Side-chain substitutions in a minibinder against a DUF4166 protein

A tryptophan on a β-strand, with isoleucine, valine and leucine side chains nearby, is the landmark of this site on a DUF4166 domain-containing protein from Pseudomonadota. All structures and binding outcomes here were computed, and none was measured at the bench.

The target sequence was: MTRNHTQPVFQQALGSAWEKLGDVIRRHYTMTPFSDDYVCVRGTMNEVHHAPWAALLMPFGRLFGALVPYTGTDVPIEVHYRCSPGDANLYWDRVFHFAGRKPFHFRSHMEHTAAHGAEVIEYVRFGIGMRLAVSAEDGALVFRDQGYIWRVAGLRIPLPLGLFMGTAYVEERPDPTSPEHFTMKMLLRHRWFGDVFRYSGRFHLPSSPASRTGSQ

The 93-residue starting binder was: MTKEEKYEKILNELEEVATFVAILNKIMDKGLASTEDLEFYLHMLEYYRMSLKGLLKAAKKHGISKSVQRQIKAKIAFAERNIKKVKKELASR

Predicted structure:
Amino acid sequence: MTRNHTQPVFQQALGSAWEKLGDVIRRHYTMTPFSDDYVCVRGTMNEVHHAPWAALLMPFGRLFGALVPYTGTDVPIEVHYRCSPGDANLYWDRVFHFAGRKPFHFRSHMEHTAAHGAEVIEYVRFGIGMRLAVSAEDGALVFRDQGYIWRVAGLRIPLPLGLFMGTAYVEERPDPTSPEHFTMKMLLRHRWFGDVFRYSGRFHLPSSPASRTGSQ
Amino acid sequence: MTKEEKYEKILNELEEVATFVAILNKIMDKGLASTEDLEFYLHMLEYYRMSLKGLLKAAKKHGISKSVQRQIKAKIAFAERNIKKVKKELASR
């Protein structure tokens, strides 16, 4: 009998590659399935940008969170990572603080089972899921779009959303200037129309145990 | 890769939309889709039609063969038929 039967979601997906991640990347993903573990990271998005014509994508963009309806520089952000005793998922709540506006919440959850292998599915509203191949590349956690699914009528069907909205690339990379910081970058690129959205930011994960006990 | 070959590759990739439509129409015809599900499906079809019209305009500008242009037009007609079908179902609810 093992003392820990359920590994963190990205450890399950990455297997041995988990050990190749930079320390700060592993540390904010140590929450275990079926727990009430919680971690919060805080940072600043130095760029939140979308193409002017991306308004046509707004119904989909709000569903995926990567298509925030506002633009800005130096936007304060916090990300709340939480597990639930009721399931194996890792819940994300990205909170953007645009000047002069109420906080904008993008909520999703990461699902992984053994059948997914090196993929996770990020579900947003309305049962829309993004299949993401995860890997450890030069210490960074990298997510590459593997297509979309839609959970409808109790079925999970392929959704050809990438042909309309483009494909996503996301990375979280240790900051070489500080062991307590990491950067993130997200690019959504349409093969016909070019870059649709770009987000980048820098985050702090203190070494203090307080953030891992759920106290804020 | 030539421009013509790029358009042919795009048309081949778009075949997965036909599979998606077949599945969603089956779910719709069985009465298993909610109104909200059908509204999202309709939005997807309208977006597909818009994207295809853009592709056709680009193909004409790039001097792409009439054969490829006819294939794009056929996909637009396919999208329009399915938009009409979903609108009829929504109107019946």
């Amino acid at each position: 009998m093992t003392r820990n039967h359920t590994q963190p979601v990205f450890q399950q997906a990455l297997g041995s590659a988990w050990e190749k991640l930079g320390d700060v990347i592993r540390r904010h993903y140590t929450m275990t399935p079926f727990s009430d573990d919680y971690v919060c990271v805080r940072g600043t998005m130095n760029e939140v940008h979308h193409a002017p014509w991306a308004a046509l994508l707004m119904p989909f963009g709000r569903l995926f969170g990567a298509l925030v309806p506002y633009t800005g520089t130096d936007v304060p952000i916090e990300v709340h990572y939480r597990c639930s005793p009721g399931d194996a998922n890792l819940y994300w709540d990205r909170v953007f603080h645009f000047a002069g506006r109420k906080p904008f919440h993008f909520r999703s959850h990461m699902e992984h089972t053994a059948a997914h292998g090196a993929e996770v599915i990020e579900y947003v509203r309305f049962g829309i899921g993004m299949r993401l191949a995860v890997s450890a590349e030069d210490g960074a956690l990298v997510f590459r779009d593997q297509g979309y699914i839609w959970r409808v009528a109790g079925l999970r069907i392929p959704l050809p959303l990438g042909l309309f909205m483009g494909t996503a690339y996301v990375e979280e990379r240790p900051d070489p200037t500080s062991p307590e910081h990491f950067t993130m970058k997200m690019l959504l690129r349409h093969r016909w129309f070019g870059d649709v959205f770009r987000y980048s930011g820098r985050f702090h994960l203190p070494s203090s145990p307080a953030s891992r006990t759920g106290s804020q | 890769m030539t421009k013509e070959e790029k358009y042919e590759k795009i048309l081949n990739e778009l075949e997965e939309v036909a599979t998606f439509v077949a599945i969603l129409n089956k779910i719709m015809d069985k009465g298993l889709a909610s109104t909200e599900d059908l509204e999202f499906y309709l939005h997807m079809l309208e977006y597909y039609r818009m994207s295809l019209k853009g592709l056709l305009k680009a193909a004409k500008k790039h001097g792409i063969s009439k054969s490829v242009q006819r294939q794009i037009k056929a996909k637009i007609a396919f999208a329009e038929r399915n938009i009409k079908k979903v609108k009829k179902e929504l109107a019946s609810r």

Binder helices 1 and 2 both met that tryptophan, target W150. Helix 1 also ran past target I157, P160, R191 and W192, while helix 2 covered target F60, F126 and F164. Each variant was compared with the parent sequence, meaning the best design up to that point. All substitutions were in the binder.

Following H43F and Y47F in helix 2, the binder was predicted to bind far more tightly. Position 43 kept its contact with target F60 and added L63, while position 47 stayed against target L57, F60 and F164. Removing polar groups from this oily patch may have helped, though neither substitution was tested alone. This variant became the parent sequence.

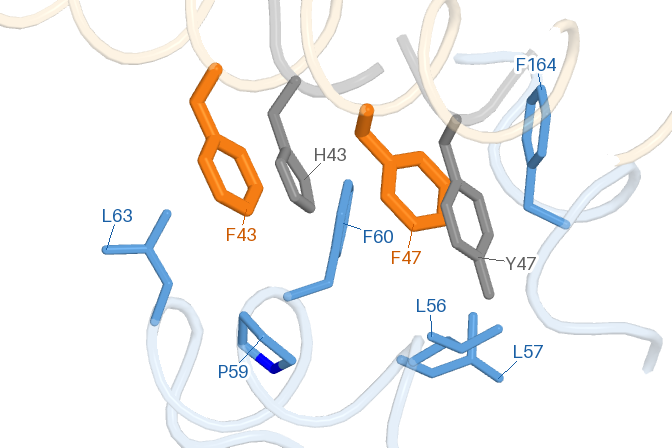
H43F and Y47F are shown near target F60, L63 and F164, with old side chains gray, new ones orange and target residues blue. Here and below, any dashes link polar atoms that lie close in one sampled model; the description keeps to bonds found in a majority of the models.

According to the prediction, the M44I variant bound worse than the parent sequence. The methionine in helix 2 reached target W150 and L159, whereas isoleucine reached only W150. A shorter, branched side chain probably could not span the two, and M44 was kept.

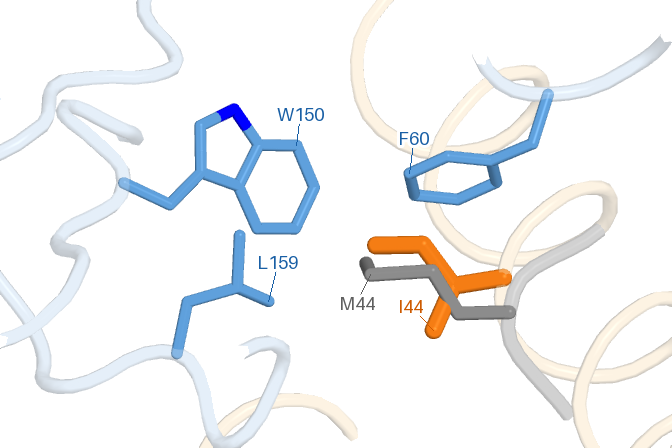
M44I is shown with target F60, W150 and L159.

V17E and I27T in helix 1, with L32F in a loop, greatly weakened predicted binding. Binder V17 had only grazed target P160 and L163, I27 the stretch from target V152 to I157, and L32 target A153. The variant could not be placed reliably, so no new contacts explained the loss, although polar groups may have suited these nonpolar surfaces poorly. It was dropped.

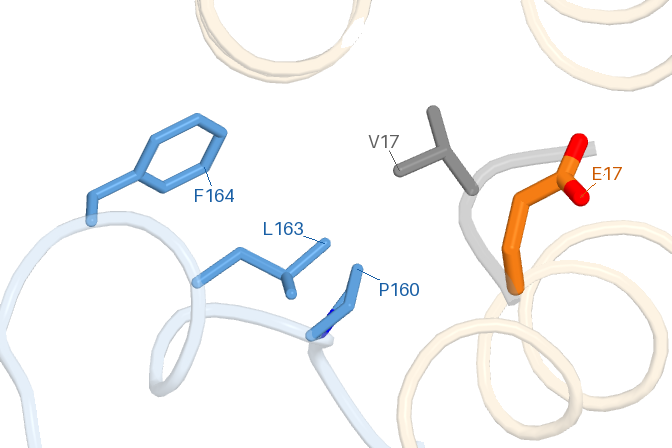
V17E is shown with target P160, L163 and F164.

Given I27R alone, the variant was expected to fall far short of the parent sequence. Isoleucine had lightly brushed target V152, A153, L155 and I157, and with arginine the binder's position became uncertain. Those side chains offered no partner for a positive charge, a plausible cause. I27 stayed.

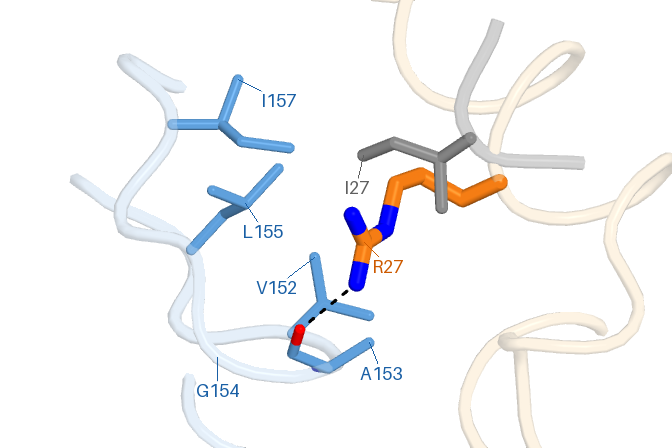
I27R is shown with target V152, A153, L155 and I157.

Following F20V in helix 1 and M44W in helix 2, modelled binding was much looser. Binder F20 had rested on target W150, I157, L159 and P160, but valine only skimmed P158 to P160. Binder W44 met target L159 and P160, and binder F40 picked up L159. Both substituted positions had let go of target W150, which may have been the cost. Neither change was kept.

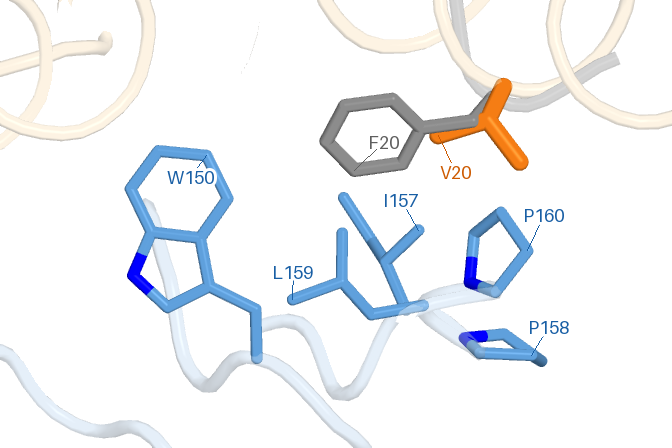
F20V is shown with target W150 and I157 to P160.

The prediction had the E13D variant binding better than the parent sequence. Glutamate in helix 1 already formed a salt bridge with target R191. Aspartate, one methylene shorter, kept it, packed against R191 and W192, and hydrogen-bonded to W192. Binder L14 also gained target W192, while binder E16 gained target L163 and a salt bridge to R191. The shorter acid seemingly let the helix settle against this loop, and it was carried forward.

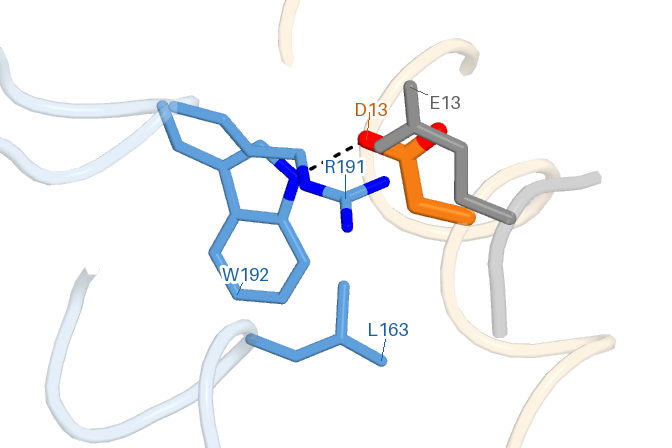
E13D is shown with target L163, R191 and W192.

D13E, F20Q and F40M together sharply weakened computed binding. Position 13 kept its salt bridge but lost target W192, and the added contacts of binder L14 and E16 vanished. Binder Q20 hydrogen-bonded to the backbone of target P158 but retained only I157 of its former partners. In helix 2, M40 traded target I128 for L63. Undoing E13D probably contributed, but the effects could not be separated, and the parent sequence stood.

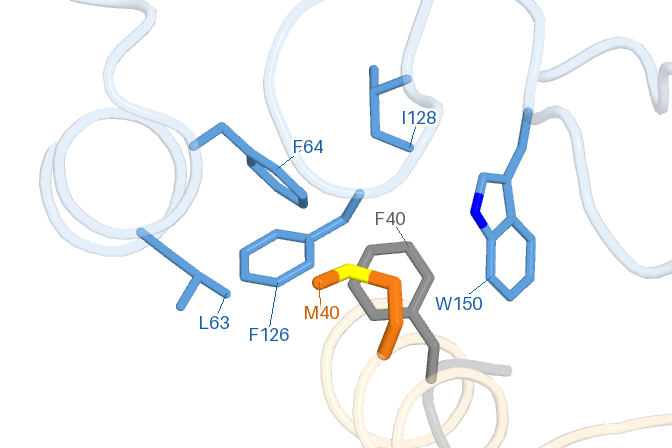
F40M is shown with target L63, F64, F126, I128 and W150.

Given A33L, F47Y and S51F, the variant was expected to surpass the parent sequence. In helix 2, the small S51 had hardly reached target F164, whereas F51 lay against F164, W192 and F193. Binder Y47 held target F60 and F164, added P59 and hydrogen-bonded to the L56 backbone. The binder's loop residue L33 just brushed target V152, where alanine had made no lasting contact. Filling the aromatic cluster was an appealing explanation, though no variant isolated it. All three entered the parent sequence.

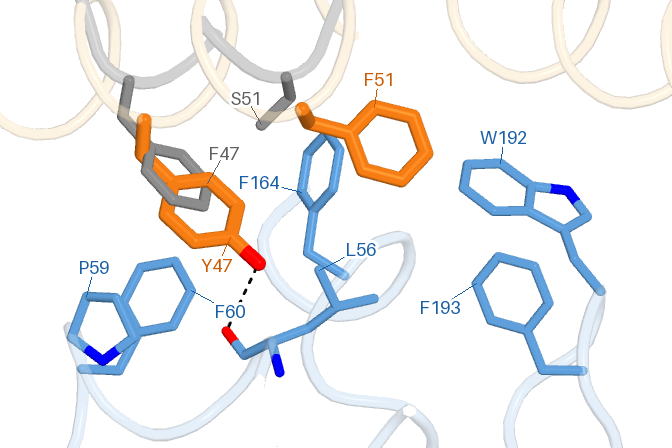
F47Y and S51F are shown with target L56, P59, F60, F164, W192 and F193.

Following E16V, F20Y and Y47F, the binder was predicted to bind less tightly. Position 16 moved from target L163 to P160, Y20 lost target W150, I157 and L159, and F47 gave up target P59 and the backbone hydrogen bond. Since Y47F had earlier been part of an improvement, it could not simply be blamed, and the new hydroxyl at 20 may have fitted poorly. The variant was set aside.

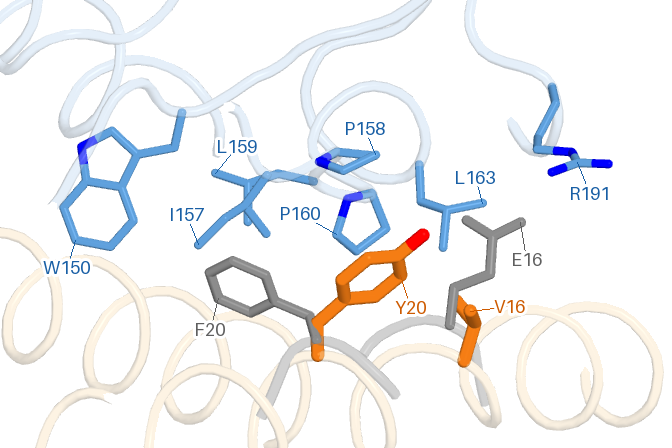
F20Y and E16V are shown with target W150, I157, P160 and L163.

According to the prediction, the D37F variant bound far worse. Aspartate in helix 2 had sat against target W150 and V152, while phenylalanine met W150 and F126. Binder L33 gained W150, but binder F20 and F40 both lost it, and F20 also lost target I157. The bulky ring apparently disturbed its neighbors' packing, so extra hydrophobic surface did not pay here. D37 remained.

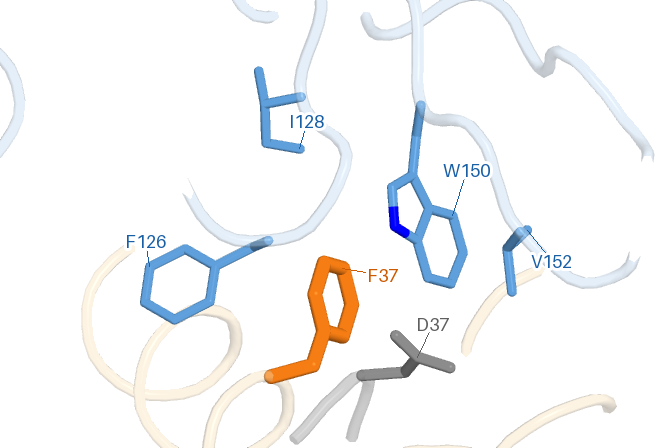
D37F is shown with target F126, I128, W150 and V152.

L32A had no appreciable effect on predicted binding. Leucine and alanine alike made only glancing contact with target A153, suggesting that this loop side chain contributed little. The parent sequence was unchanged.

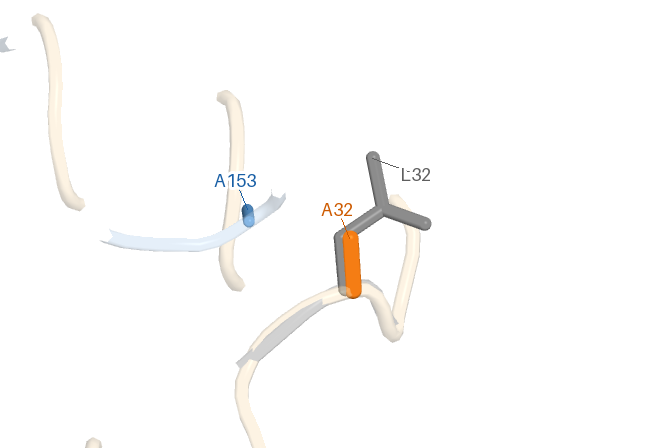
L32A is shown with target A153.

Given I23N in helix 1, the variant was expected to roughly equal the parent sequence. Contact with target I157 faded, while binder E16 regained a salt bridge to target R191. The two may have offset each other, or the isoleucine contact may have mattered little. I23 was retained.

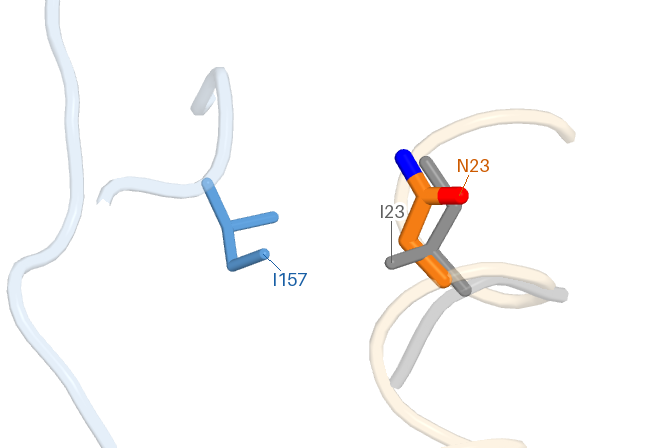
I23N is shown with target I157.

Following F20V and L24M in helix 1, modelled binding was about as tight as before. Valine kept only target P160, but position 24, previously on target W150 alone, now reached I157 too. The flexible methionine may have covered some of the surface the ring vacated. The earlier loss with F20V had come alongside M44W, so context seemed to matter. This pair was not adopted.

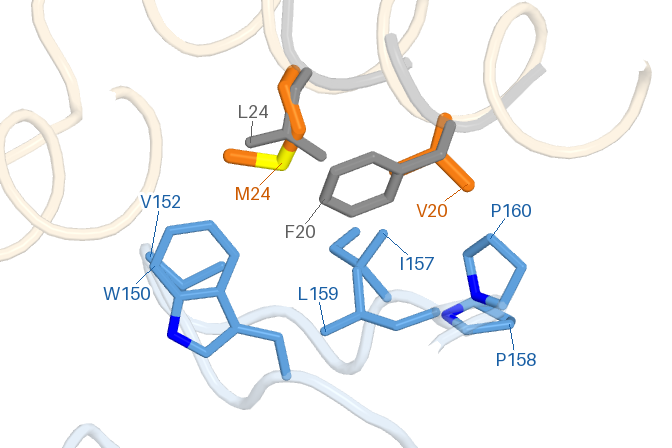
F20V and L24M are shown with target W150, I157, L159 and P160.

The I27W variant was computed to bind worse than the parent sequence. Isoleucine had rested on target I157, and tryptophan spread over V152, A153 and L155 as well. However, binder F20 and I23 lost target I157, and binder Y41 lost target W150. The large ring seemingly gained its contacts at their expense, and it was not kept.

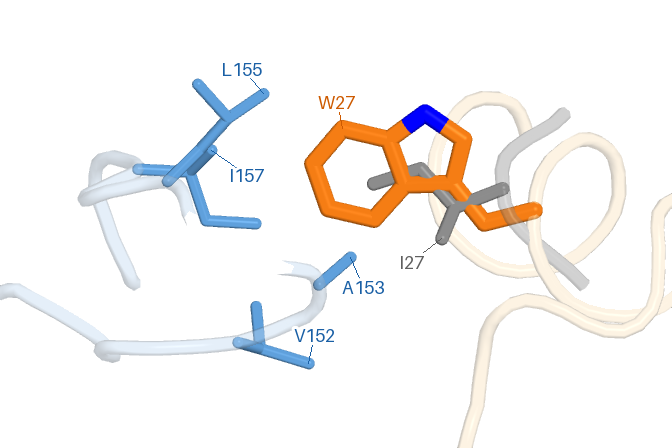
I27W is shown with target V152, A153, L155 and I157.

D13I with F43Y greatly weakened predicted binding. Isoleucine touched target L163 but gave up the R191 salt bridge and the W192 hydrogen bond, while binder L14 lost target W192 and binder E16 lost L163. Binder Y43 kept target F60 and L63 but lost P59. The missing acid was the likelier cause, although neither substitution was tested alone. The parent sequence stood.

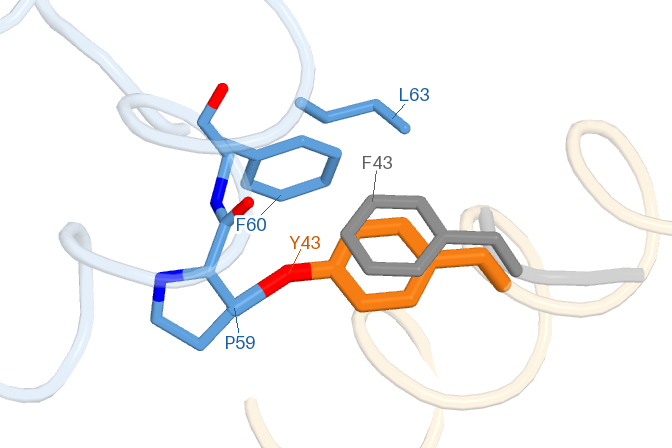
F43Y is shown with target P59, F60 and L63.

The best design carried E13D, A33L, H43F and S51F, with position 47 back at tyrosine. It had a confidently modelled interface and was predicted to bind far better than the start.

Its sequence was: MTKEEKYEKILNDLEEVATFVAILNKIMDKGLLSTEDLEFYLFMLEYYRMFLKGLLKAAKKHGISKSVQRQIKAKIAFAERNIKKVKKELASR

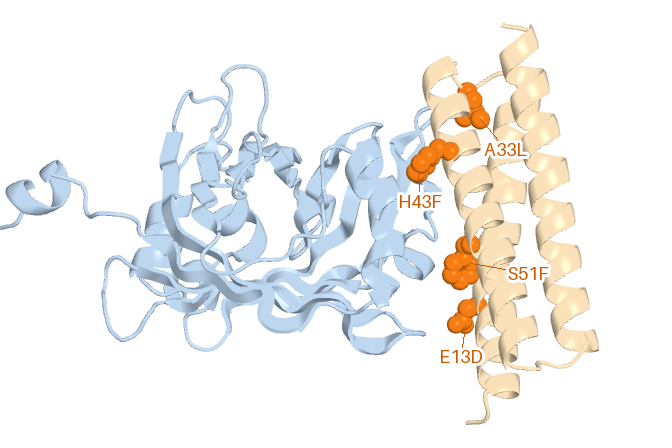
The whole final complex is shown with the target pale blue, the binder pale orange and side chains that differ from the start as orange spheres.

Overall, the predictions favored an aromatic face on binder helix 2: F40 against target F64, F126, I128 and W150, F43 and Y47 around target F60, and F51 among target F164, W192 and F193. Most of that support came from combined substitutions. Single substitutions favored a flexible methionine at 44, reaching target L159, and a short acid at 13, pairing with target R191 and W192. Helix 1 did well with nonpolar cover for target W150 and I157, from F20 or apparently from M24 alongside V20, while binder positions 23 and 32 tolerated the changes tried. The predictions argued against arginine or tryptophan at binder position 27 and phenylalanine at 37, and more generally against bulk that cost neighboring side chains their hold on target W150 and I157.